# Fitting a minibinder to an archaeal metallopeptidase

The site on this archaeal metallopeptidase poses a mixed chemical problem. Exposed aromatic and aliphatic side chains lie beside a polar loop with basic residues and a cluster of histidines. A binder has to cover the greasy surface while replacing the hydrogen bonds that polar groups otherwise make with water.

Target sequence: MVIAYEPAPDVKRRLVELIAEQGFANVDPSKIYCFRSRGSKSERILARIWSFPKIWQMALFMPPRYVIEVLSERYDKLSKERQDNVLIHELKHIPKKFSGGLRTHHKENPKHLQK

The starting minibinder has 94 residues and meets the site with its β-strands and their connecting loops.

Starting sequence: MTNLEKLLRIVRELARSLNPSKAEIEQASRDEGYDLLSYRKFERLGKKFLIMVVENDDGDAAMLLFELGDPSKATVQINRDDGSDPEVFDVADQ

Backbone model:
């Protein structure tokens, strides 16, 4: 099966509202691109975040950006409140510096990962 | 074999060429158990690059970004279907 991506302007509009309402002042909404996917083999997750890492920003002289993908088969069926919580969760992966990295156990807080 | 190890094999196979075809990109992906979802070849500063997104049968998706013809620099991002946090791996030349 071939996955299909399309722009998600409804998700983008809601994301912009949530950034303001939830105090994500560090997030530049013009640098976040929202898409929905259909046909993913995922059975459990509702959304994905993708970043443009710092090393590539430096190597290619390009600014930080993020993509938020919602997985249509499960995301579109959620109540509005649950959709909001999904988007807030993805926004929490964006560092306060808006660096193009992701807040993860491997990158942002290695002391929480038992090395 | 881990997802990361399989994904790095795709990188190494495809980075041998300056201009892999869509069919070659698809085949390298499927050889490691991934479907190719999207890709783009691009040039910047006189160098050629490939960015691609793949997904395996478990619903784990990954983005690969690397230089063609010289795999000295690659980034692999993984979004697993188990609910774990997304991971980014910057890898040096092997």
């Amino acid at each position: 099966m071939v996955i299909a991506y399309e722009p998600a302007p409804d998700v983008k509009r809601r994301l912009v509202e949530l950034i303001a309402e939830q105090g994500f002042a560090n997030v530049d909404p013009s640098k976040i691109y929202c898409f929905r996917s259909r046909g993913s083999k995922s059975e459990r997750i509702l959304a994905r975040i993708w970043s443009f890492p710092k090393i590539w920003q430096m190597a290619l002289f390009m600014p930080p950006r993020y993509v938020i993908e919602v997985l249509s088969e499960r995301y579109d069926k959620l109540s509005k409140e649950r959709q909001d919580n999904v988007l807030i969760h993805e926004l929490k992966h964006i560092p306060k510096k808006f660096s193009g990295g992701l807040r993860t156990h491997h990158k942002e807080n290695p002391k929480h990962l038992q090395k | 074999m881990t997802n990361l190890e399989k994904l790095l094999r795709i990188v190494r196979e495809l980075a041998r060429s300056l201009n892999p075809s869509k069919a070659e990109i698809e085949q390298a992906s499927r050889d490691e158990g991934y479907d190719l979802l999207s890709y783009r070849k691009f040039e910047r500063l006189g160098k050629k690059f490939l960015i691609m997104v793949v997904e395996n049968d478990d619903g784990d998706a990954a983005m690969l970004l690397f230089e063609l013809g010289d795999p000295s620099k690659a980034t692999v991002q993984i979004n697993r279907d188990d609910g774990s946090d997304p991971e980014v791996f910057d890898v040096a030349d092997q």

All structures and binding effects here are computed rather than measured, and may be mistaken. Each candidate is made from the running best, and mutations always refer to the binder.

## The hydrophobic patch around target W56 and F61

For the L45F variant, predicted binding is essentially unchanged. Binder L45 sits in a loop against target F61. Phenylalanine also reaches target L60, but binder R44 loses its hydrogen bond to the backbone of target F61, so gain and loss may cancel. The starting design remains the running best.

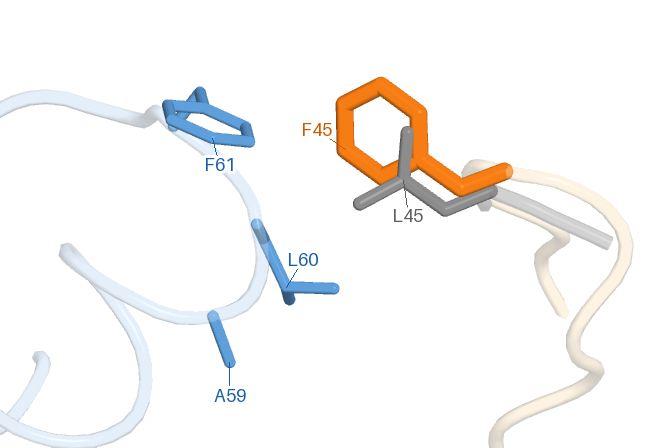
L45F near target A59, L60 and F61, with the old side chain gray, the new one orange and target residues blue. Throughout, dashed lines are the polar contacts of just the one model drawn; some don't hold up in repeat predictions, and the text doesn't count them.

When D57E and L65F are introduced together, modelled binding holds steady. On strand 3, binder F65 keeps the contact with target W56 and adds target F52. The longer loop residue E57, however, gives up the aspartate's salt bridge to target K41, and binder L37 slips off target Y5. These effects may offset each other, and neither mutation is kept.

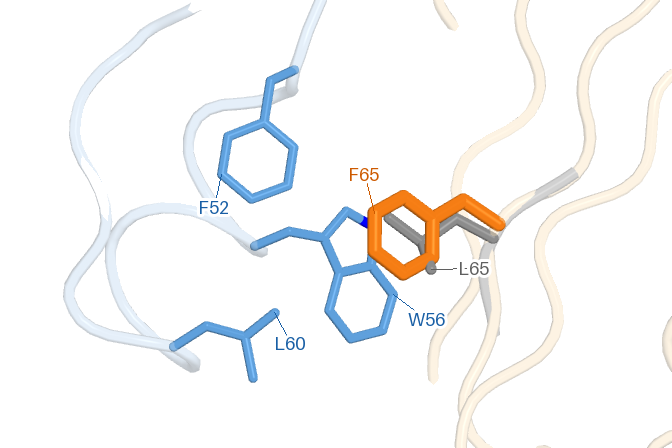
L65F beside target F52, W56 and L60.

In the predictions, L45I appears to be neutral. Isoleucine rests against target F61 just as leucine does, suggesting that this loop position is indifferent to where the side chain branches. Leucine stays.

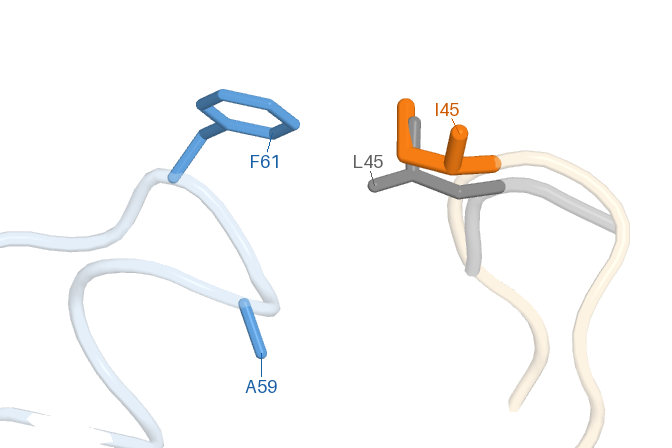
L45I beside target A59 and F61.

## The target's N-terminal segment and polar loop

Judged against the running best, L37N confers improved predicted binding. On strand 1, both leucine and asparagine lie against target I3 and Y5, so the contacts do not explain why the polar residue does better. N37 is carried forward.

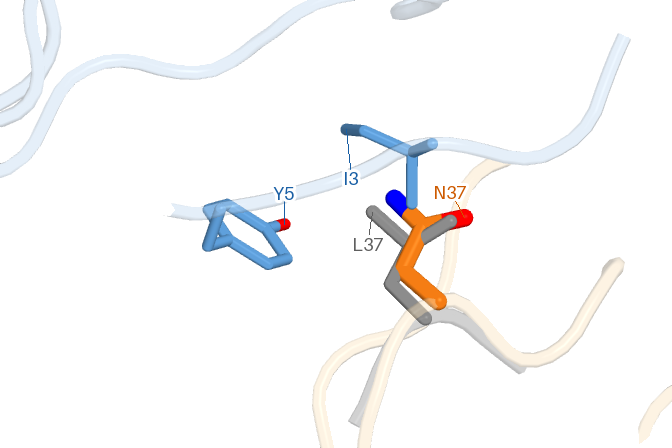
L37N beside target I3 and Y5.

For the D81Q variant, binding is expected to deteriorate. Binder D81, in a loop, hydrogen-bonds to target S42 and to the backbone of target E43, R44 and I45. Glutamine still touches S42 and R44 but makes none of these bonds. A short carboxylate is well suited to gathering backbone NH groups, and the longer, neutral amide probably cannot take its place. D81 stays.

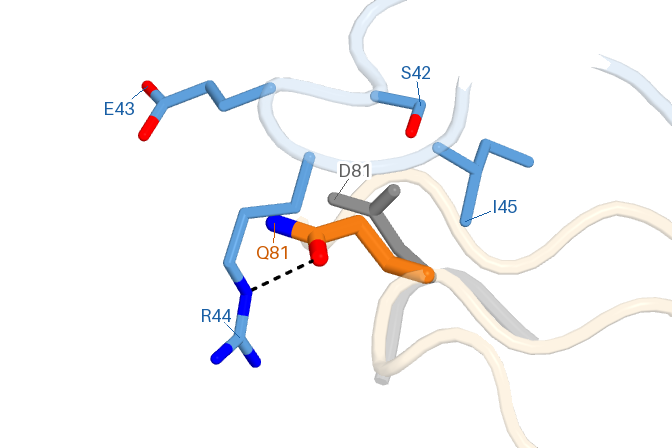
D81Q at the target loop of S42, E43, R44 and I45.

## The target helix carrying W56 and L60

When L65M and K73M enter the running best, predicted binding improves. Binder M65 adds target F52 to the existing contact with W56. On strand 4, M73 touches target I55 and W56, as lysine does, and also reaches A59. Flexible, uncharged side chains plausibly suit this greasy surface, although their separate contributions are unknown. Both are kept.

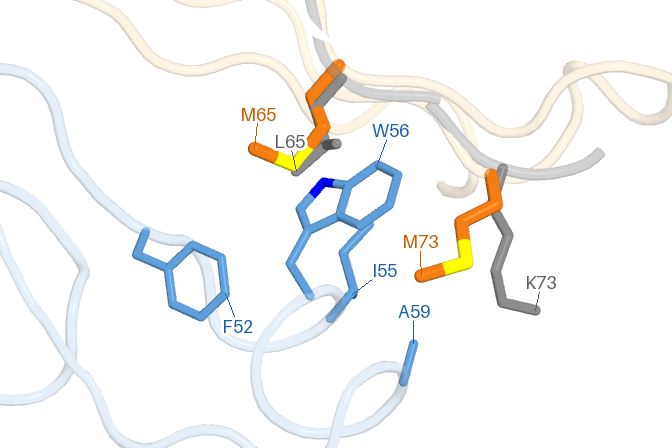
K73M and L65M among target F52, I55, W56 and A59.

By computation, L45F with F49Y appears to boost binding. Binder F45 spans target L60 and F61, where leucine meets only F61, and Y49 on strand 2 retains the contacts with target W56 and L60. L45F alone is neutral in the starting design, so the gain may come from the tyrosine, the pairing or the changed background. Both mutations are carried forward.

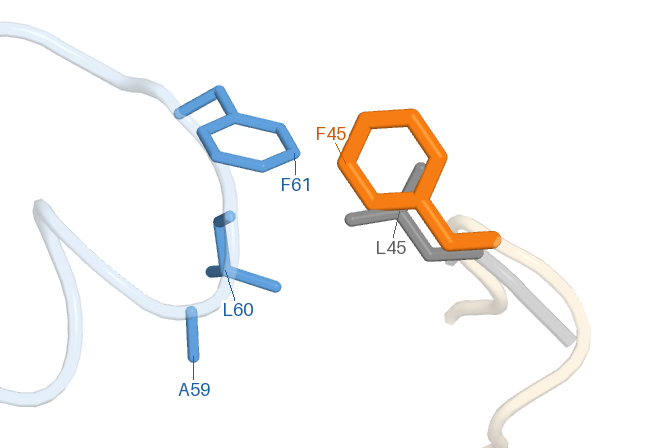
L45F beside target A59, L60 and F61.

Against the running best, Y49H with A74V confers diminished predicted binding. The smaller, more polar histidine keeps target W56 but loses L60. On strand 4, A74 only grazes target I55 and W56, and valine finds no lasting contact. Binder M65 gains target P53, while binder Q77 stops packing against target S51. Uncovering L60 is a plausible cost, though valine may contribute. Both are dropped.

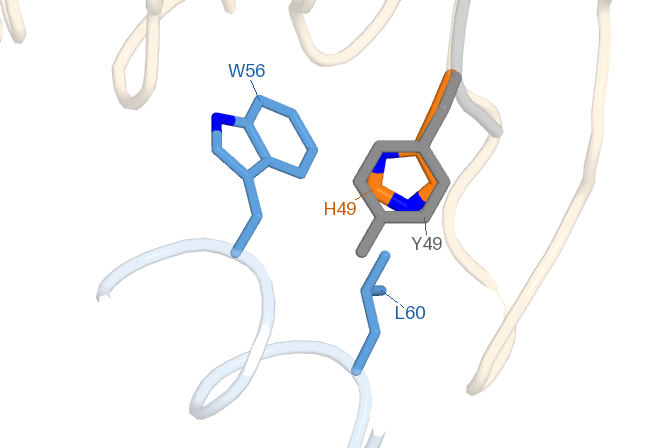
Y49H beside target W56 and L60.

## The polar loop, the histidine cluster and the central surface

For the D81R variant, modelled binding deteriorates sharply. Arginine merely brushes target S42, R44 and I45, and the aspartate's hydrogen bonds disappear. A long cation probably fits poorly among backbone NH groups beside target R44. Binder D85 also loses its packing against target H105. New hydrogen bonds from binder E55 to the target S42 backbone and from D85 to target H106 do not compensate, so D81 stays.

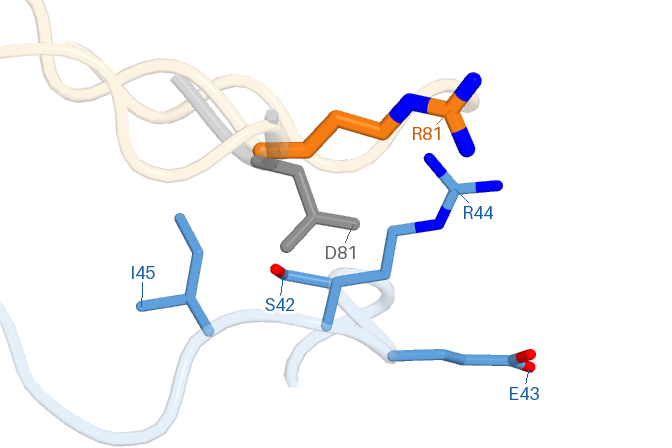
D81R beside target S42, E43, R44 and I45.

When M65F and D85E are introduced, predicted binding declines. Binder D85, in a loop, lies against target H93, T104 and H105 and hydrogen-bonds to the backbone and side chain of H105. Glutamate trades all this for a hydrogen bond to H93. F65 meets target F52 and W56 as methionine does, so the contacts point toward the longer acid without isolating it. Neither is kept.

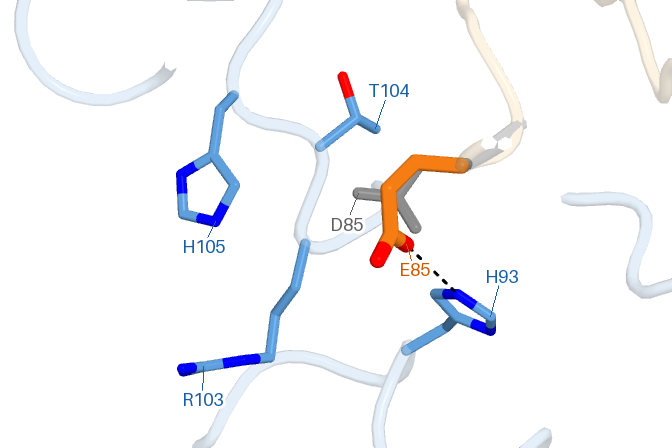
D85E near target H93, R103, T104 and H105.

In the models, N56D with T75S appears to be neutral. Binder position 56, on strand 2, hardly reaches target K41 as either amide or acid. On strand 4, serine loses threonine's contact with target P53 but preserves its packing and hydrogen bond with target W56, suggesting that the methyl group matters little. The running best is unchanged.

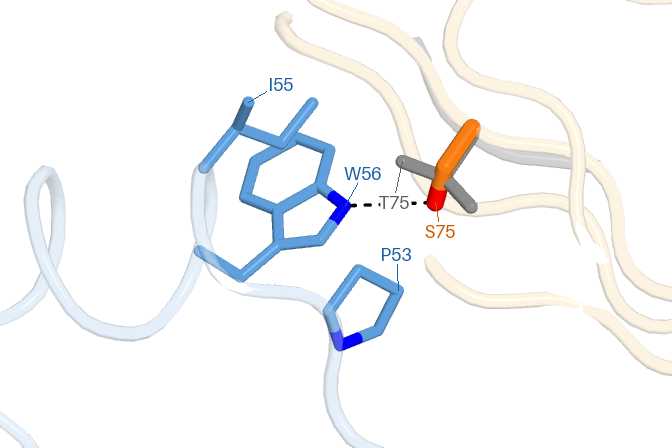
T75S beside target P53, I55 and W56.

Judged against the running best, N37F with P86K confers weaker predicted binding. Binder N37 touches only target I3 in the current model, whereas phenylalanine also reaches target Y5, S37 and S40. Lysine keeps the loop proline's contacts with target I49, H93 and L102, but neighbouring binder D85 loses its packing and backbone hydrogen bond with target H105. Removing proline may loosen this loop, though the bulkier F37 could also be responsible. Both are discarded.

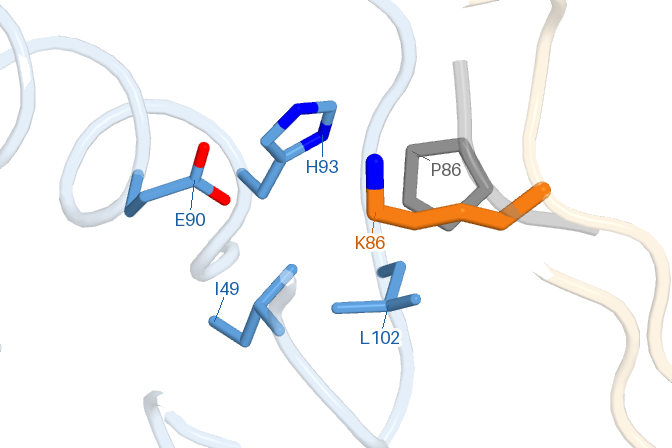
P86K near target I49, E90, H93 and L102.

## Binder strand 2, facing target Y5 and K41

According to the predictions, V53I with F66I appears to boost binding. On strand 2, valine scarcely reaches target Y5, while isoleucine, larger by a methylene group, settles against it. Position 66 on strand 3 stays at the fringe of target W56, so any effect there may act through the binder's own fold. The gain belongs to the pair, and both are carried forward.

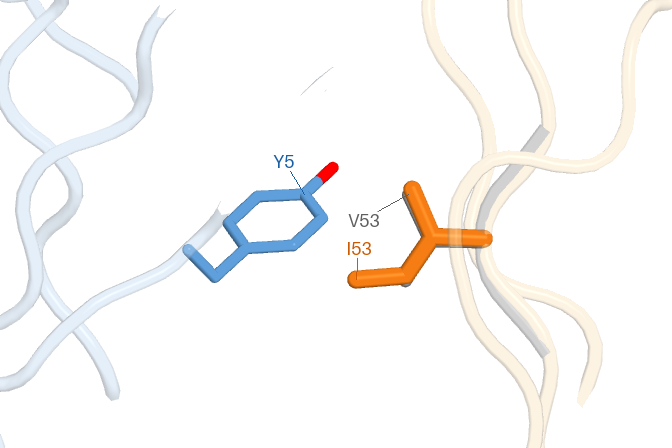
V53I beside target Y5.

For the variant with E55N and M73L, binding is predicted to deteriorate. Binder E55, on strand 2, forms a salt bridge with target R48 and hydrogen-bonds to target S40 and the K41 backbone. The shorter, neutral asparagine touches only target I3, and binder S38 loses contact with target Y5. L73 retains methionine's contacts with target I55 and W56, making the lost polar network the likelier cause. Neither is kept.

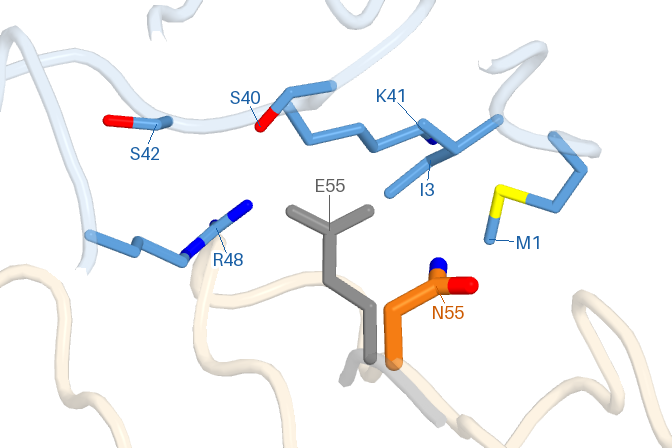
E55N among target M1, I3, S40, K41, S42 and R48.

## The target strand around W50 and its flanks

When I66A and N79L are introduced, computed binding declines steeply. Binder N79, on strand 4, lies against target R48 and W50 and hydrogen-bonds to the I49 backbone. Leucine keeps the packing but cannot make the bond, possibly leaving a covered backbone group without a partner. A66 remains marginal to target W56, though its smaller size could weaken the binder's fold. Elsewhere, binder I53 gains target W50 and binder D85 loses target H93. The pair is dropped.

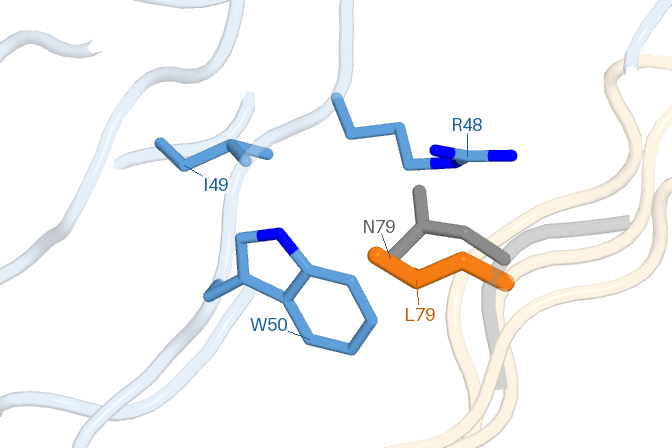
N79L beside target R48, I49 and W50.

Relative to the running best, D35E with Q77A confers greatly diminished predicted binding. On strand 1, glutamate loses the aspartate's salt bridge to target K41 despite having the same charge. On strand 4, alanine still touches target W50 but gives up glutamine's packing against target S51 and the hydrogen bonds to its side chain and backbone. Either loss could matter, so D35 and Q77 both remain plausible anchors, and both stay.

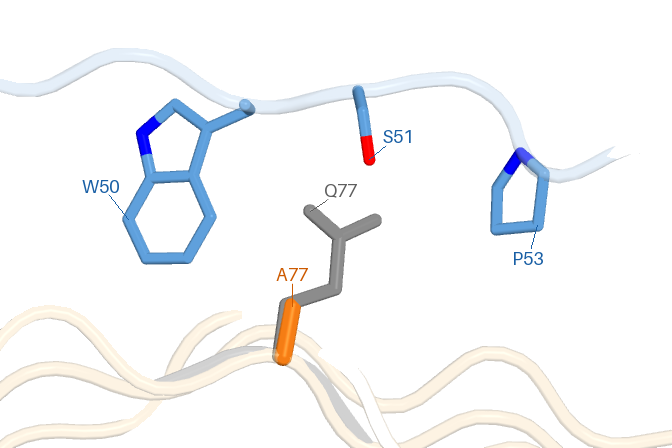
Q77A beside target W50, S51 and P53.

By computation, M65L with I66F appears to compromise binding severely. Both mutations restore starting residues. Binder L65 keeps target W56 but loses F52, F66 remains peripheral to W56, and binder M73 gains target A59. These modest changes do not account for so large a drop, and packing within the binder may be involved. M65 and I66 stay.

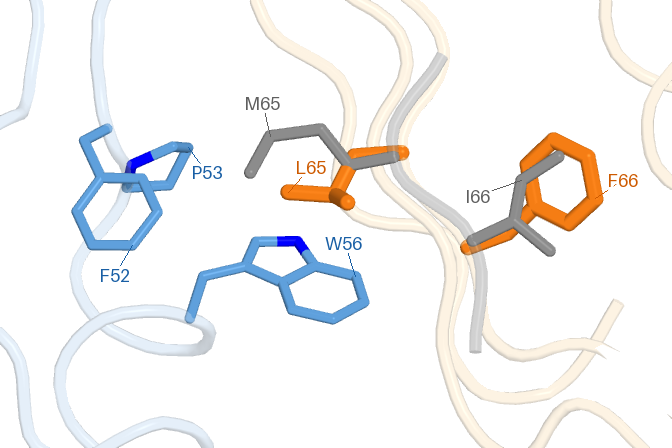
M65L and I66F near target F52, P53 and W56.

For the variant with F45W and D81W, predicted binding deteriorates sharply. Binder W45 covers target L60 and F61 as phenylalanine does. W81 touches target R44 and hydrogen-bonds to target S42 through its own backbone, but the aspartate's bonds to the target loop backbone are gone. That loss echoes the other mutations at position 81 and is the likelier cause, although F45W is not tested alone. Neither is kept.

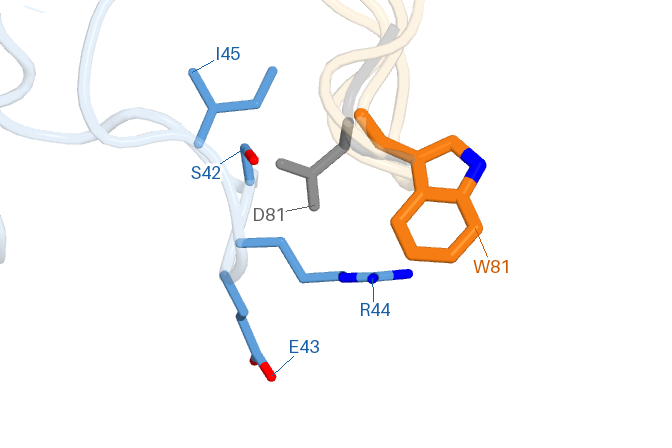
D81W beside target S42, E43, R44 and I45.

## The whole interface

The overall best design carries L37N, L45F, F49Y, V53I, L65M, F66I and K73M. It is predicted to bind far better than the start, and its interface is modelled with confidence.

Final sequence: MTNLEKLLRIVRELARSLNPSKAEIEQASRDEGYDLNSYRKFERFGKKYLIMIVENDDGDAAMLMIELGDPSMATVQINRDDGSDPEVFDVADQ

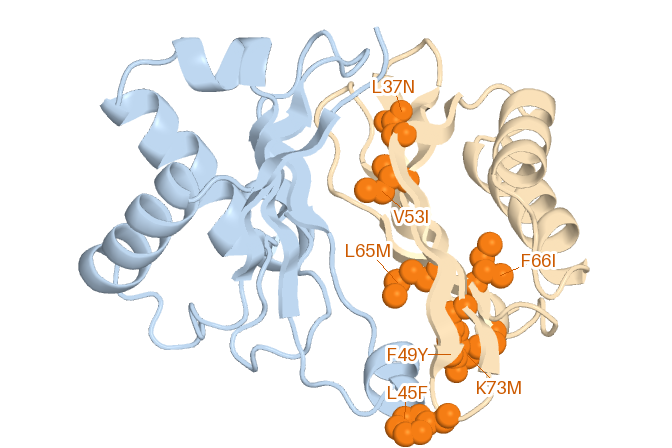
The final complex, with the target pale blue, the binder pale orange and side chains that differ from the start as orange spheres.

Over the target's hydrophobic patch from F52 to F61, the predictions favor aromatic residues at binder positions 45 and 49 and methionines at 65 and 73. They also favor binder I53 against target Y5, together with I66. All of these gains come from paired mutations. Asparagine is preferred to leucine at binder position 37, for reasons the contacts leave open.

The polar contacts appear to depend on exact reach. The clearest case is binder D81, whose short carboxylate engages the target loop from S42 to I45. Paired mutations also support binder E55 against target S40 and R48, the amides Q77 and N79 against the target S51 and I49 backbone, D35 against target K41, and D85 with P86 at the target histidines. The models argue against putting longer or bulkier residues at position 81, lengthening the acid at 85, or removing the hydrogen-bonding groups at 55, 77 and 79. They favor fuller coverage of the hydrophobic patch with this polar network left intact.